User: The target is a DUF1330 domain-containing protein from Gammaproteobacteria.

Target sequence: MTAYVVVDNEVKNQKEYQKYLKLITPTVHKYSGRYLIRAGKIIYHDSKWVPERLVVIAFDNESLASKWVNSEELSHIHAMRRKYSKSRLIIIEGVTDSITGE

Starting binder: SEKEVAEALLNILEEIVKDFTEEEFLDFQEFLEKQFLKLLERVYGDDREIKQELHEKFQAFLGELFIRYVKRKKAAQ

Backbone model:
């Protein structure tokens, strides 16, 4: 079942955040992740939630997503994300059947 | 095979970067990506699909190199 990493980052230190992006991006591909949204322009909103930098990465399964988020090798890079931005990250399951929602 | 060539390159590059600072690693990574993109443009020109596919594979290669770099730096502490 496809798993998604959804990240909402409010950048606090632009220069150091750019270093984070350059280091983390190749690792997404190493773990077979696929960027579906990467700080895309918000076209419409009707609420107070207007994320600055929303990222959605698809992984073939939860195990790959969890390895990317939780690996010891990447822990200091994920720490850079948390240090240089106000960051909210979740791993969430995709739909099984878009008609039934299962 | 492609996997054997990639592994041999990773072994060489891992030794080159083992004593780099993270800033030096970033500079080296950007240099490699720039050269790879120049090569893709020269060889594949207007074929956007193959260029994107190969660029993504190269990104995965760079990600593996970084993981090896981090492992070596941690083991050396």
């Amino acid at each position: 079942m496809t798993a998604y990493v959804v990240v909402d980052n409010e950048v606090k230190n632009q220069k150091e955040y750019q270093k984070y992006l350059k280091l983390i991006t190749p690792t997404v591909h190493k773990y077979s992740g696929r960027y579906l949204i990467r700080a895309g322009k918000i076209i419409y909103h009707d609420s107070k939630w207007v994320p600055e930098r929303l990222v959605v990465i698809a992984f073939d399964n939860e195990s790959l997503a969890s390895k990317w988020v939780n690996s010891e090798e990447l822990s200091h890079i994920h720490a850079m994300r948390r240090k240089y931005s106000k960051s909210r990250l979740i791993i969430i399951e995709g739909v099984t059947d878009s008609i039934t929602g299962e | 095979s492609e996997k054997e060539v990639a592994e041999a390159l990773l072994n060489i590059l891992e030794e080159i970067v083992k004593d780099f600072t993270e800033e030096e690693f970033l500079d080296f990574q950007e240099f490699l990506e720039k050269q790879f993109l120049k090569l893709l443009e020269r060889v594949y020109g207007d074929d956007r699909e193959i260029k994107q596919e190969l660029h993504e594979k190269f990104q995965a290669f760079l990600g593996e190199l970084f993981i090896r770099y981090v492992k070596r730096k941690k083991a050396a502490q």

Model: All structures and binding effects here are computed estimates, untested by experiment.

User: What does Leu26Gln + Ala60Leu + Glu64Lys do to the binder?

Model: Predicted binding is far weaker, with no reliable binding arrangement. Originally, binder Leu26 lies against target Lys19, Lys22 and Leu23, and binder Glu64 forms a salt bridge with target Lys30. Making the first polar and reversing the second's charge could both hurt.

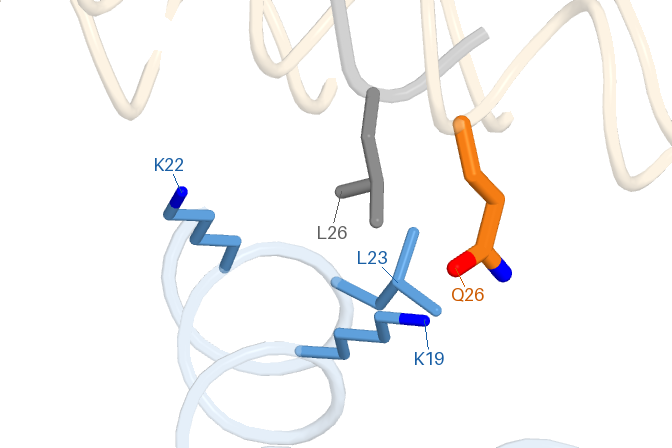
Leu26Gln beside target Lys19, Lys22 and Leu23, with the old side chain gray, the new one orange and target residues blue. Throughout, dashed lines are the polar contacts of just the one model drawn; the discussion ignores those that don't recur across predictions.

User: What about Glu30Asp + Gln59Trp + Lys74Asn?

Model: Predicted binding is about the same, so the starting binder remains the current lead. Binder Asp30 keeps the salt bridge to target Lys22, and the larger Trp59 adds contact with target Thr25. Salt bridges to target Glu72 and Glu73 disappear, perhaps offsetting that gain.

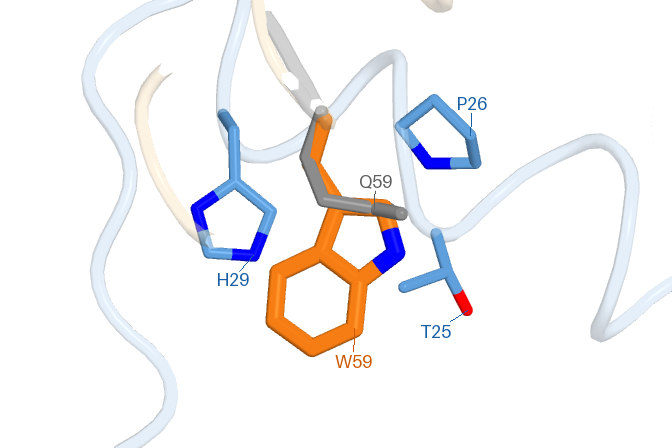
Gln59Trp beside target Thr25, Pro26 and His29.

User: And Glu30Val + Ala60Tyr + Leu62Phe?

Model: The calculation shows little change. Binder Tyr60 extends to target Lys30, and Phe62 stays against target Pro26. Binder Val30 still touches target Lys22 but cannot form a salt bridge, suggesting that this pairing is dispensable.

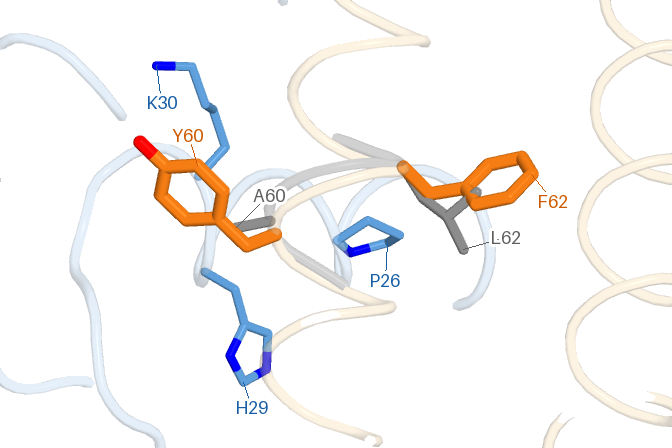
Ala60Tyr + Leu62Phe near target Pro26, His29 and Lys30.

User: What comes of Glu64Ser + Phe66His + Lys74Arg?

Model: This variant is strongly disfavored by the calculation and cannot be placed reliably. Binder Phe66 normally sits among target Leu23, Leu74, His76 and Ile77, a largely hydrophobic patch that may suit polar histidine poorly. Binder Ser64 also lacks the charge to pair with target Lys30.

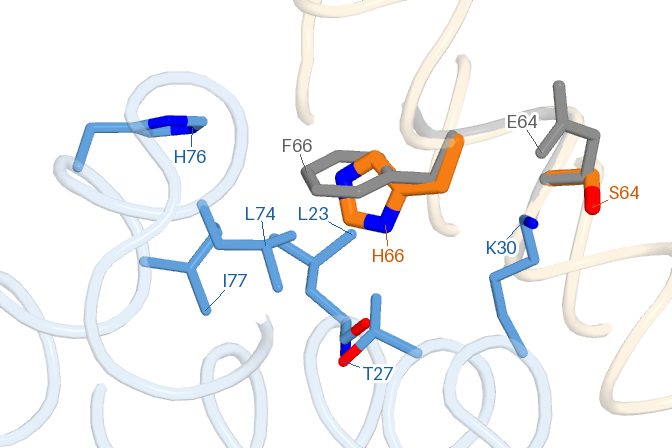
Phe66His + Glu64Ser laid onto the earlier design's pose, with target Leu23, Thr27, Lys30, Leu74, His76 and Ile77.

User: How does Glu22Val + Lys71Arg fare?

Model: It is predicted to bind much more weakly. Binder Glu22 rests on target Leu23 and hydrogen-bonds to target His76, whereas valine only grazes the leucine. Since binder Arg71 preserves the salt bridge to target Glu73, Glu22Val is the likelier cause.

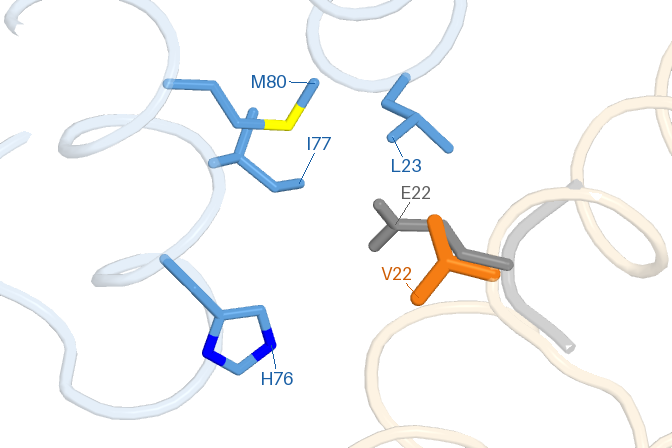
Glu22Val near target Leu23, His76, Ile77 and Met80.

User: What happens with Leu26Phe + Ala60Asp + Gly63Leu?

Model: Predicted binding is weaker. Binder Phe26 trades target Lys22 for Met80, Asp60 leaves target His29, and Leu63 presses against target Pro26 and Thr27. The added bulk may shift the binder, since its Gln29 loses a hydrogen bond to the target Lys22 backbone and its Glu64 approaches the like-charged target Glu73.

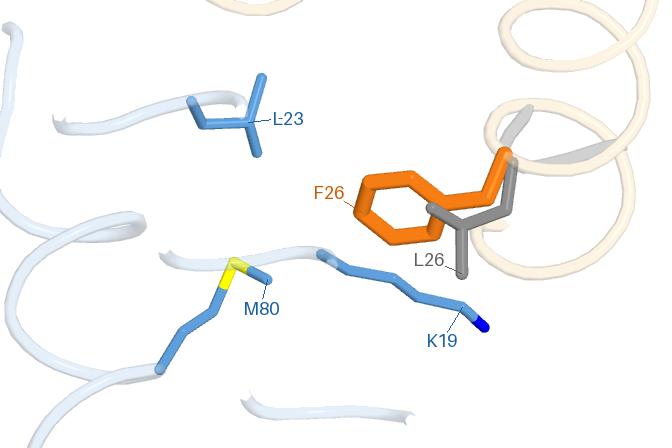
Leu26Phe with target Lys19, Leu23 and Met80, the old binder laid onto the new pose.

User: And Glu56Asp + Phe66Trp + Lys71Glu?

Model: Predicted binding is essentially unchanged. Binder Asp56 settles against target His29, while Trp66 keeps most of phenylalanine's contacts and hydrogen-bonds to the target Glu73 backbone. Binder Glu71 turns a salt bridge with that glutamate into a meeting of like charges, possibly cancelling the gains.

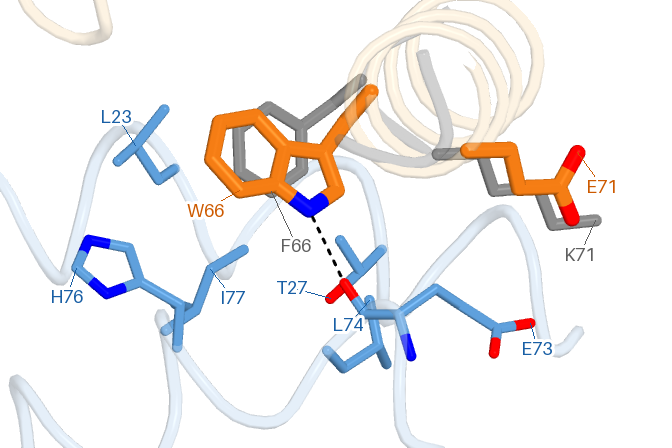
Phe66Trp + Lys71Glu with target Leu23, Thr27, Glu73, Leu74, His76 and Ile77.

User: What is the effect of Glu23Gln + Gln59Ile?

Model: The calculation strongly disfavors it. Neutral binder Gln23 gives up the salt bridge to target Lys19. Binder Ile59 still meets target Pro26 and His29, but binder Leu62 and Phe66 lose contacts. Either the missing charge or disturbed packing could be responsible.

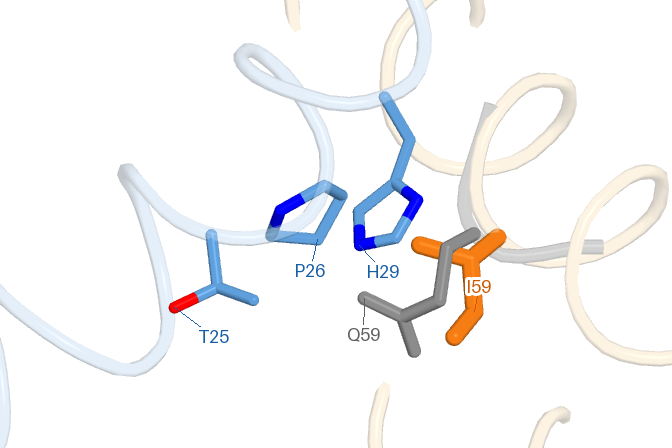
Gln59Ile beside target Thr25, Pro26 and His29.

User: How about Glu30Ile + Ala60Ile?

Model: It is predicted to bind about as tightly as the current lead. Binder Ile60 touches target His29 as alanine does. Binder Ile30 lets go of target Lys22, again suggesting that this salt bridge contributes little.

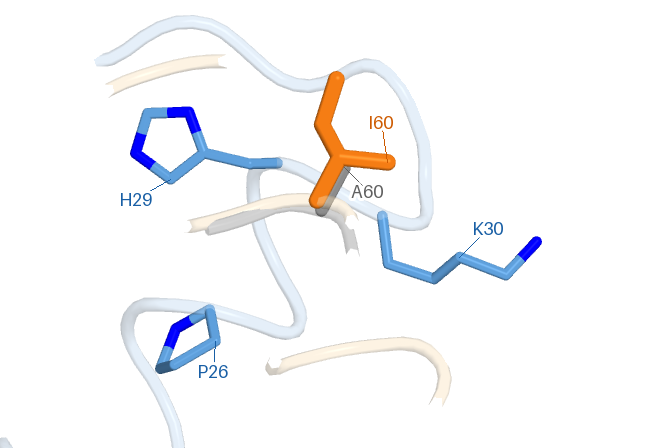
Ala60Ile near target Pro26, His29 and Lys30.

User: What does Leu62Glu + Glu64Ala + Lys71Arg give?

Model: Far weaker predicted binding, without a dependable model of the complex. Binder Leu62 normally covers the nonpolar ring of target Pro26, probably a poor place for a charge. Binder Ala64 also cannot form the salt bridge to target Lys30.

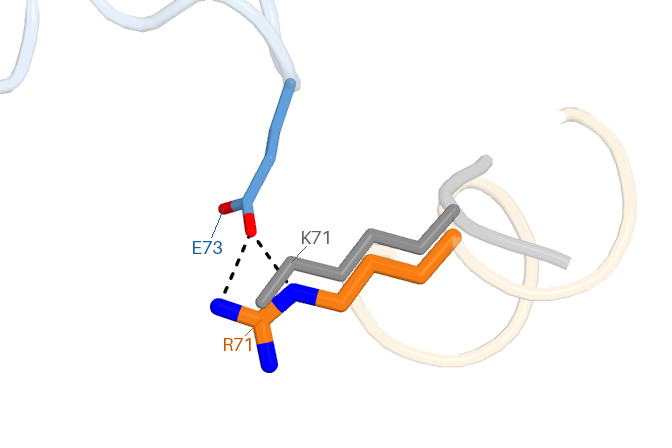
Lys71Arg beside target Glu73.

User: And Glu22Asp + Leu26Tyr + Gln59Asn?

Model: This variant is heavily disfavored by the calculation, and its placement is uncertain. The shorter binder Asp22 and Asn59 may fall short of target His76 and His29, respectively, while binder Tyr26 may crowd the site around target Leu23.

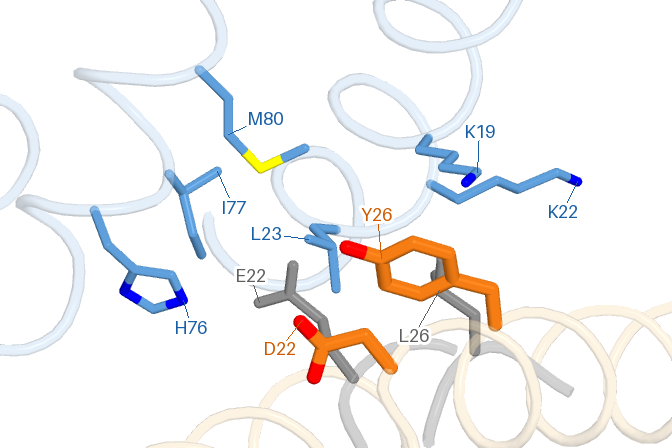
Leu26Tyr + Glu22Asp with target Lys19, Lys22, Leu23, His76, Ile77 and Met80.

User: What about Glu23Asp + Glu33Asp + Gln59Met?

Model: It is predicted to bind more tightly and becomes the current lead, with all three replacements carried forward. Binder Asp23 retains the salt bridge to target Lys19, and binder position 33 has no lasting contact before or after. Binder Met59 adds target Thr25 to Pro26 and His29. Its flexible, nonpolar chain plausibly helps, though Trp59 reaches the same residues in a variant with no net gain.

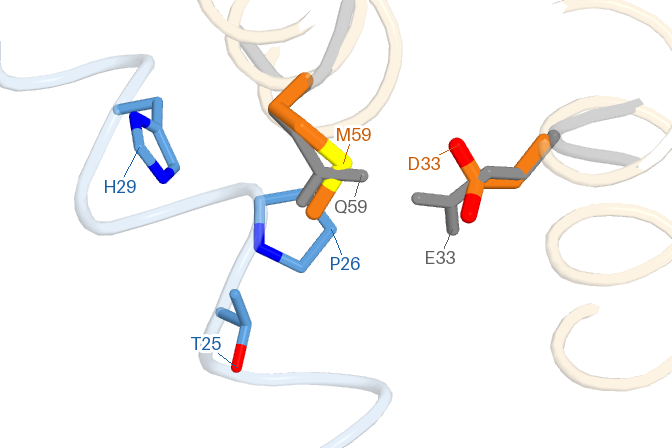
Gln59Met + Glu33Asp with target Thr25, Pro26 and His29.

User: How does Glu30Asp + Val70Leu compare?

Model: Predicted binding is stronger, so both replacements join the current lead. Binder Asp30 only brushes target Lys22, and binder Leu70 keeps target His76 while leaving Glu73. Binder Ile67 shifts from target Lys30 and Glu73 to the hydrophobic Leu74, but the contacts do not clearly explain the improvement.

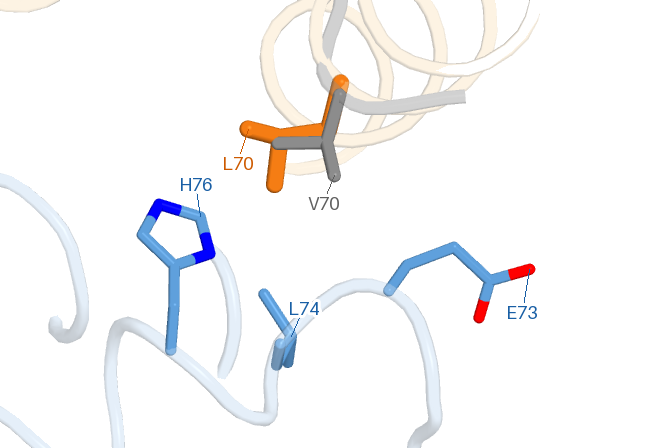
Val70Leu beside target Glu73, Leu74 and His76.

User: What happens with Glu22Met + Ala60Asn + Lys74Arg?

Model: It is predicted to bind far more weakly. Binder Asn60 and Arg74 gain hydrogen bonds to the target backbone, and Met22 reaches target Ile77. However, target His76 loses both its hydrogen bond from binder Glu22 and its contact with binder Leu70, which may outweigh those additions.

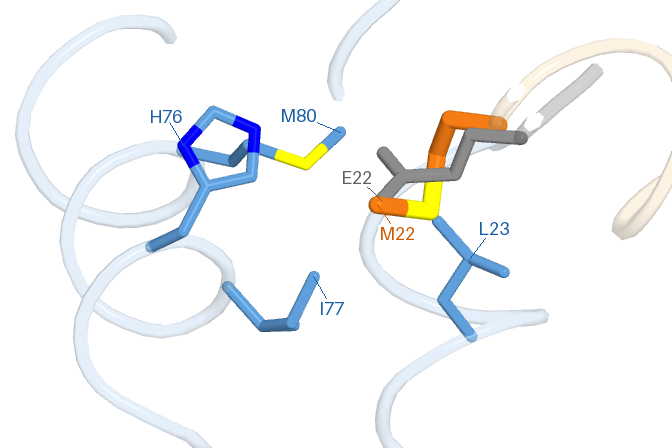
Glu22Met near target Leu23, His76, Ile77 and Met80.

User: And Ala60Glu + Glu64Leu + Phe66His?

Model: Predicted binding is much weaker, and no trustworthy complex emerges. As in an earlier variant, the binder loses its acidic partner for target Lys30 and puts histidine where phenylalanine meets hydrophobic target residues. Either could be costly.

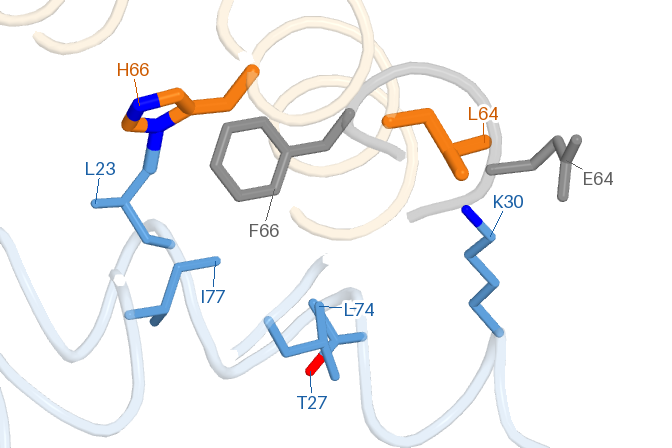
Phe66His + Glu64Leu with target Leu23, Thr27, Lys30, Leu74 and Ile77.

User: What does Glu22Phe + Gln29Ala + Phe66Trp do?

Model: The calculation strongly disfavors it and leaves its position unresolved. The binder loses the side chains that hydrogen-bond to target His76 and the target Lys22 backbone. Those losses seem the likelier cause, since an earlier variant tolerates binder Trp66.

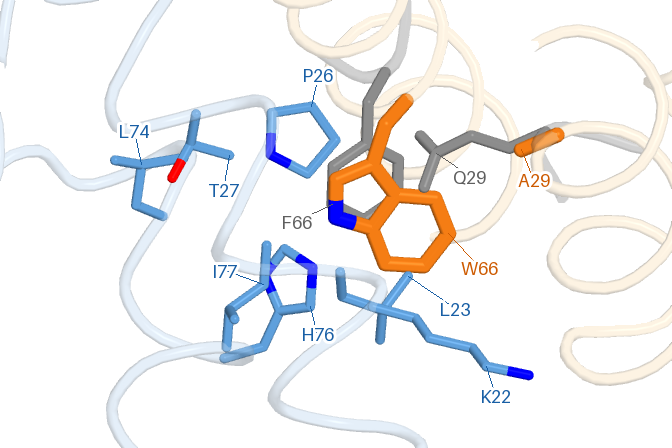
Phe66Trp + Gln29Ala with target Lys22, Leu23, Pro26, Thr27, Leu74, His76 and Ile77.

User: How does Leu26Ile + Glu56Asp + Phe66Val fare?

Model: It is favored by the calculation and becomes the current lead. Binder Ile26 keeps leucine's contacts, while Asp56 draws back from target His29. Binder Val66 touches target Thr27 in place of Leu23, Leu74 and Ile77. Binder Phe25 and Asp30 now rest against target Leu23 and Lys22, respectively, so the smaller valine may let the helices sit more snugly.

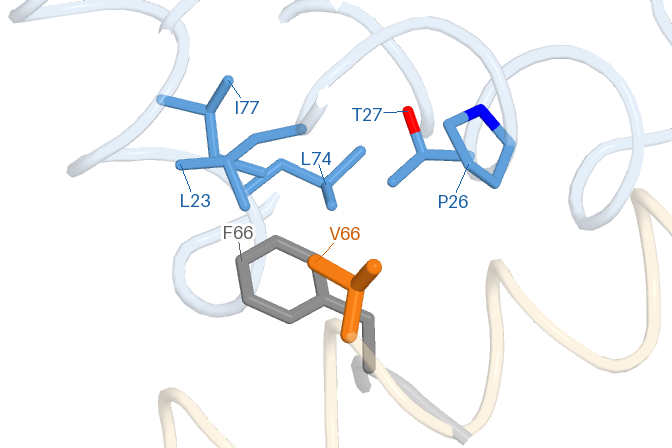
Phe66Val with target Leu23, Pro26, Thr27, Leu74 and Ile77.

User: What about Asp23Phe + Asp56Glu + Ala60Ser?

Model: Predicted binding is weaker, and the current lead stays. Binder positions 56 and 60 keep much the same contacts, but Phe23 loses the salt bridge to target Lys19, the most plausible cause.

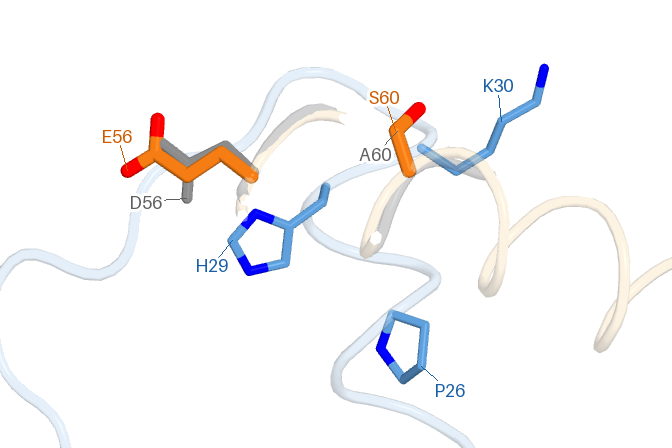
Ala60Ser + Asp56Glu near target Pro26, His29 and Lys30.

User: Which design is best overall?

Model: The one carrying Glu23Asp + Leu26Ile + Glu30Asp + Glu33Asp + Glu56Asp + Gln59Met + Phe66Val + Val70Leu. It is predicted to bind far more tightly than the starting binder, with a confidently modeled interface.

Final binder: SEKEVAEALLNILEEIVKDFTEDEFIDFQDFLDKQFLKLLERVYGDDREIKQELHDKFMAFLGELVIRYLKRKKAAQ

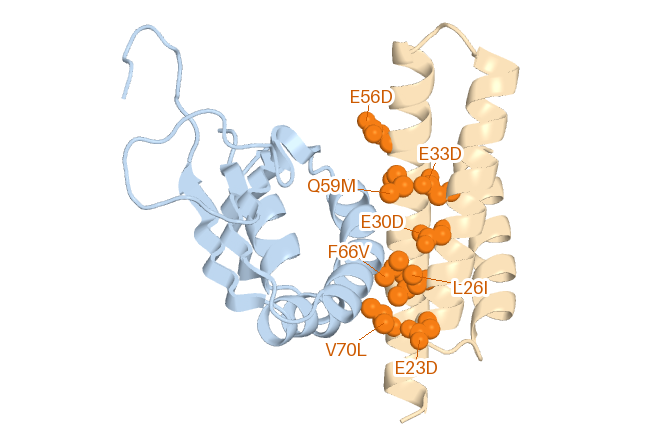
The final complex, with the target pale blue, the binder pale orange and side chains that differ from the start as orange spheres.

User: What does this target want from a binder?

Model: The predictions favor acidic binder residues at 23 and 64, facing target Lys19 and Lys30, plus hydrogen bonds from binder Glu22 to target His76 and from binder Gln29 to the target Lys22 backbone.

They also favor moderately sized nonpolar side chains on the binder: Ile26 against target Leu23, Met59 and Leu62 around target Pro26, Val66 on target Thr27, and Ile67 and Leu70 along target Leu74, His76 and Ile77. Binder positions 30 and 60 appear more tolerant.

Because replacements come in groups, individual roles are inferred. The calculation generally disfavors variants that replace binder Glu22, remove the negative charge at 23 or 64, put an aromatic ring at 26, or introduce polar Gln26, Glu62 or His66 into the nonpolar face.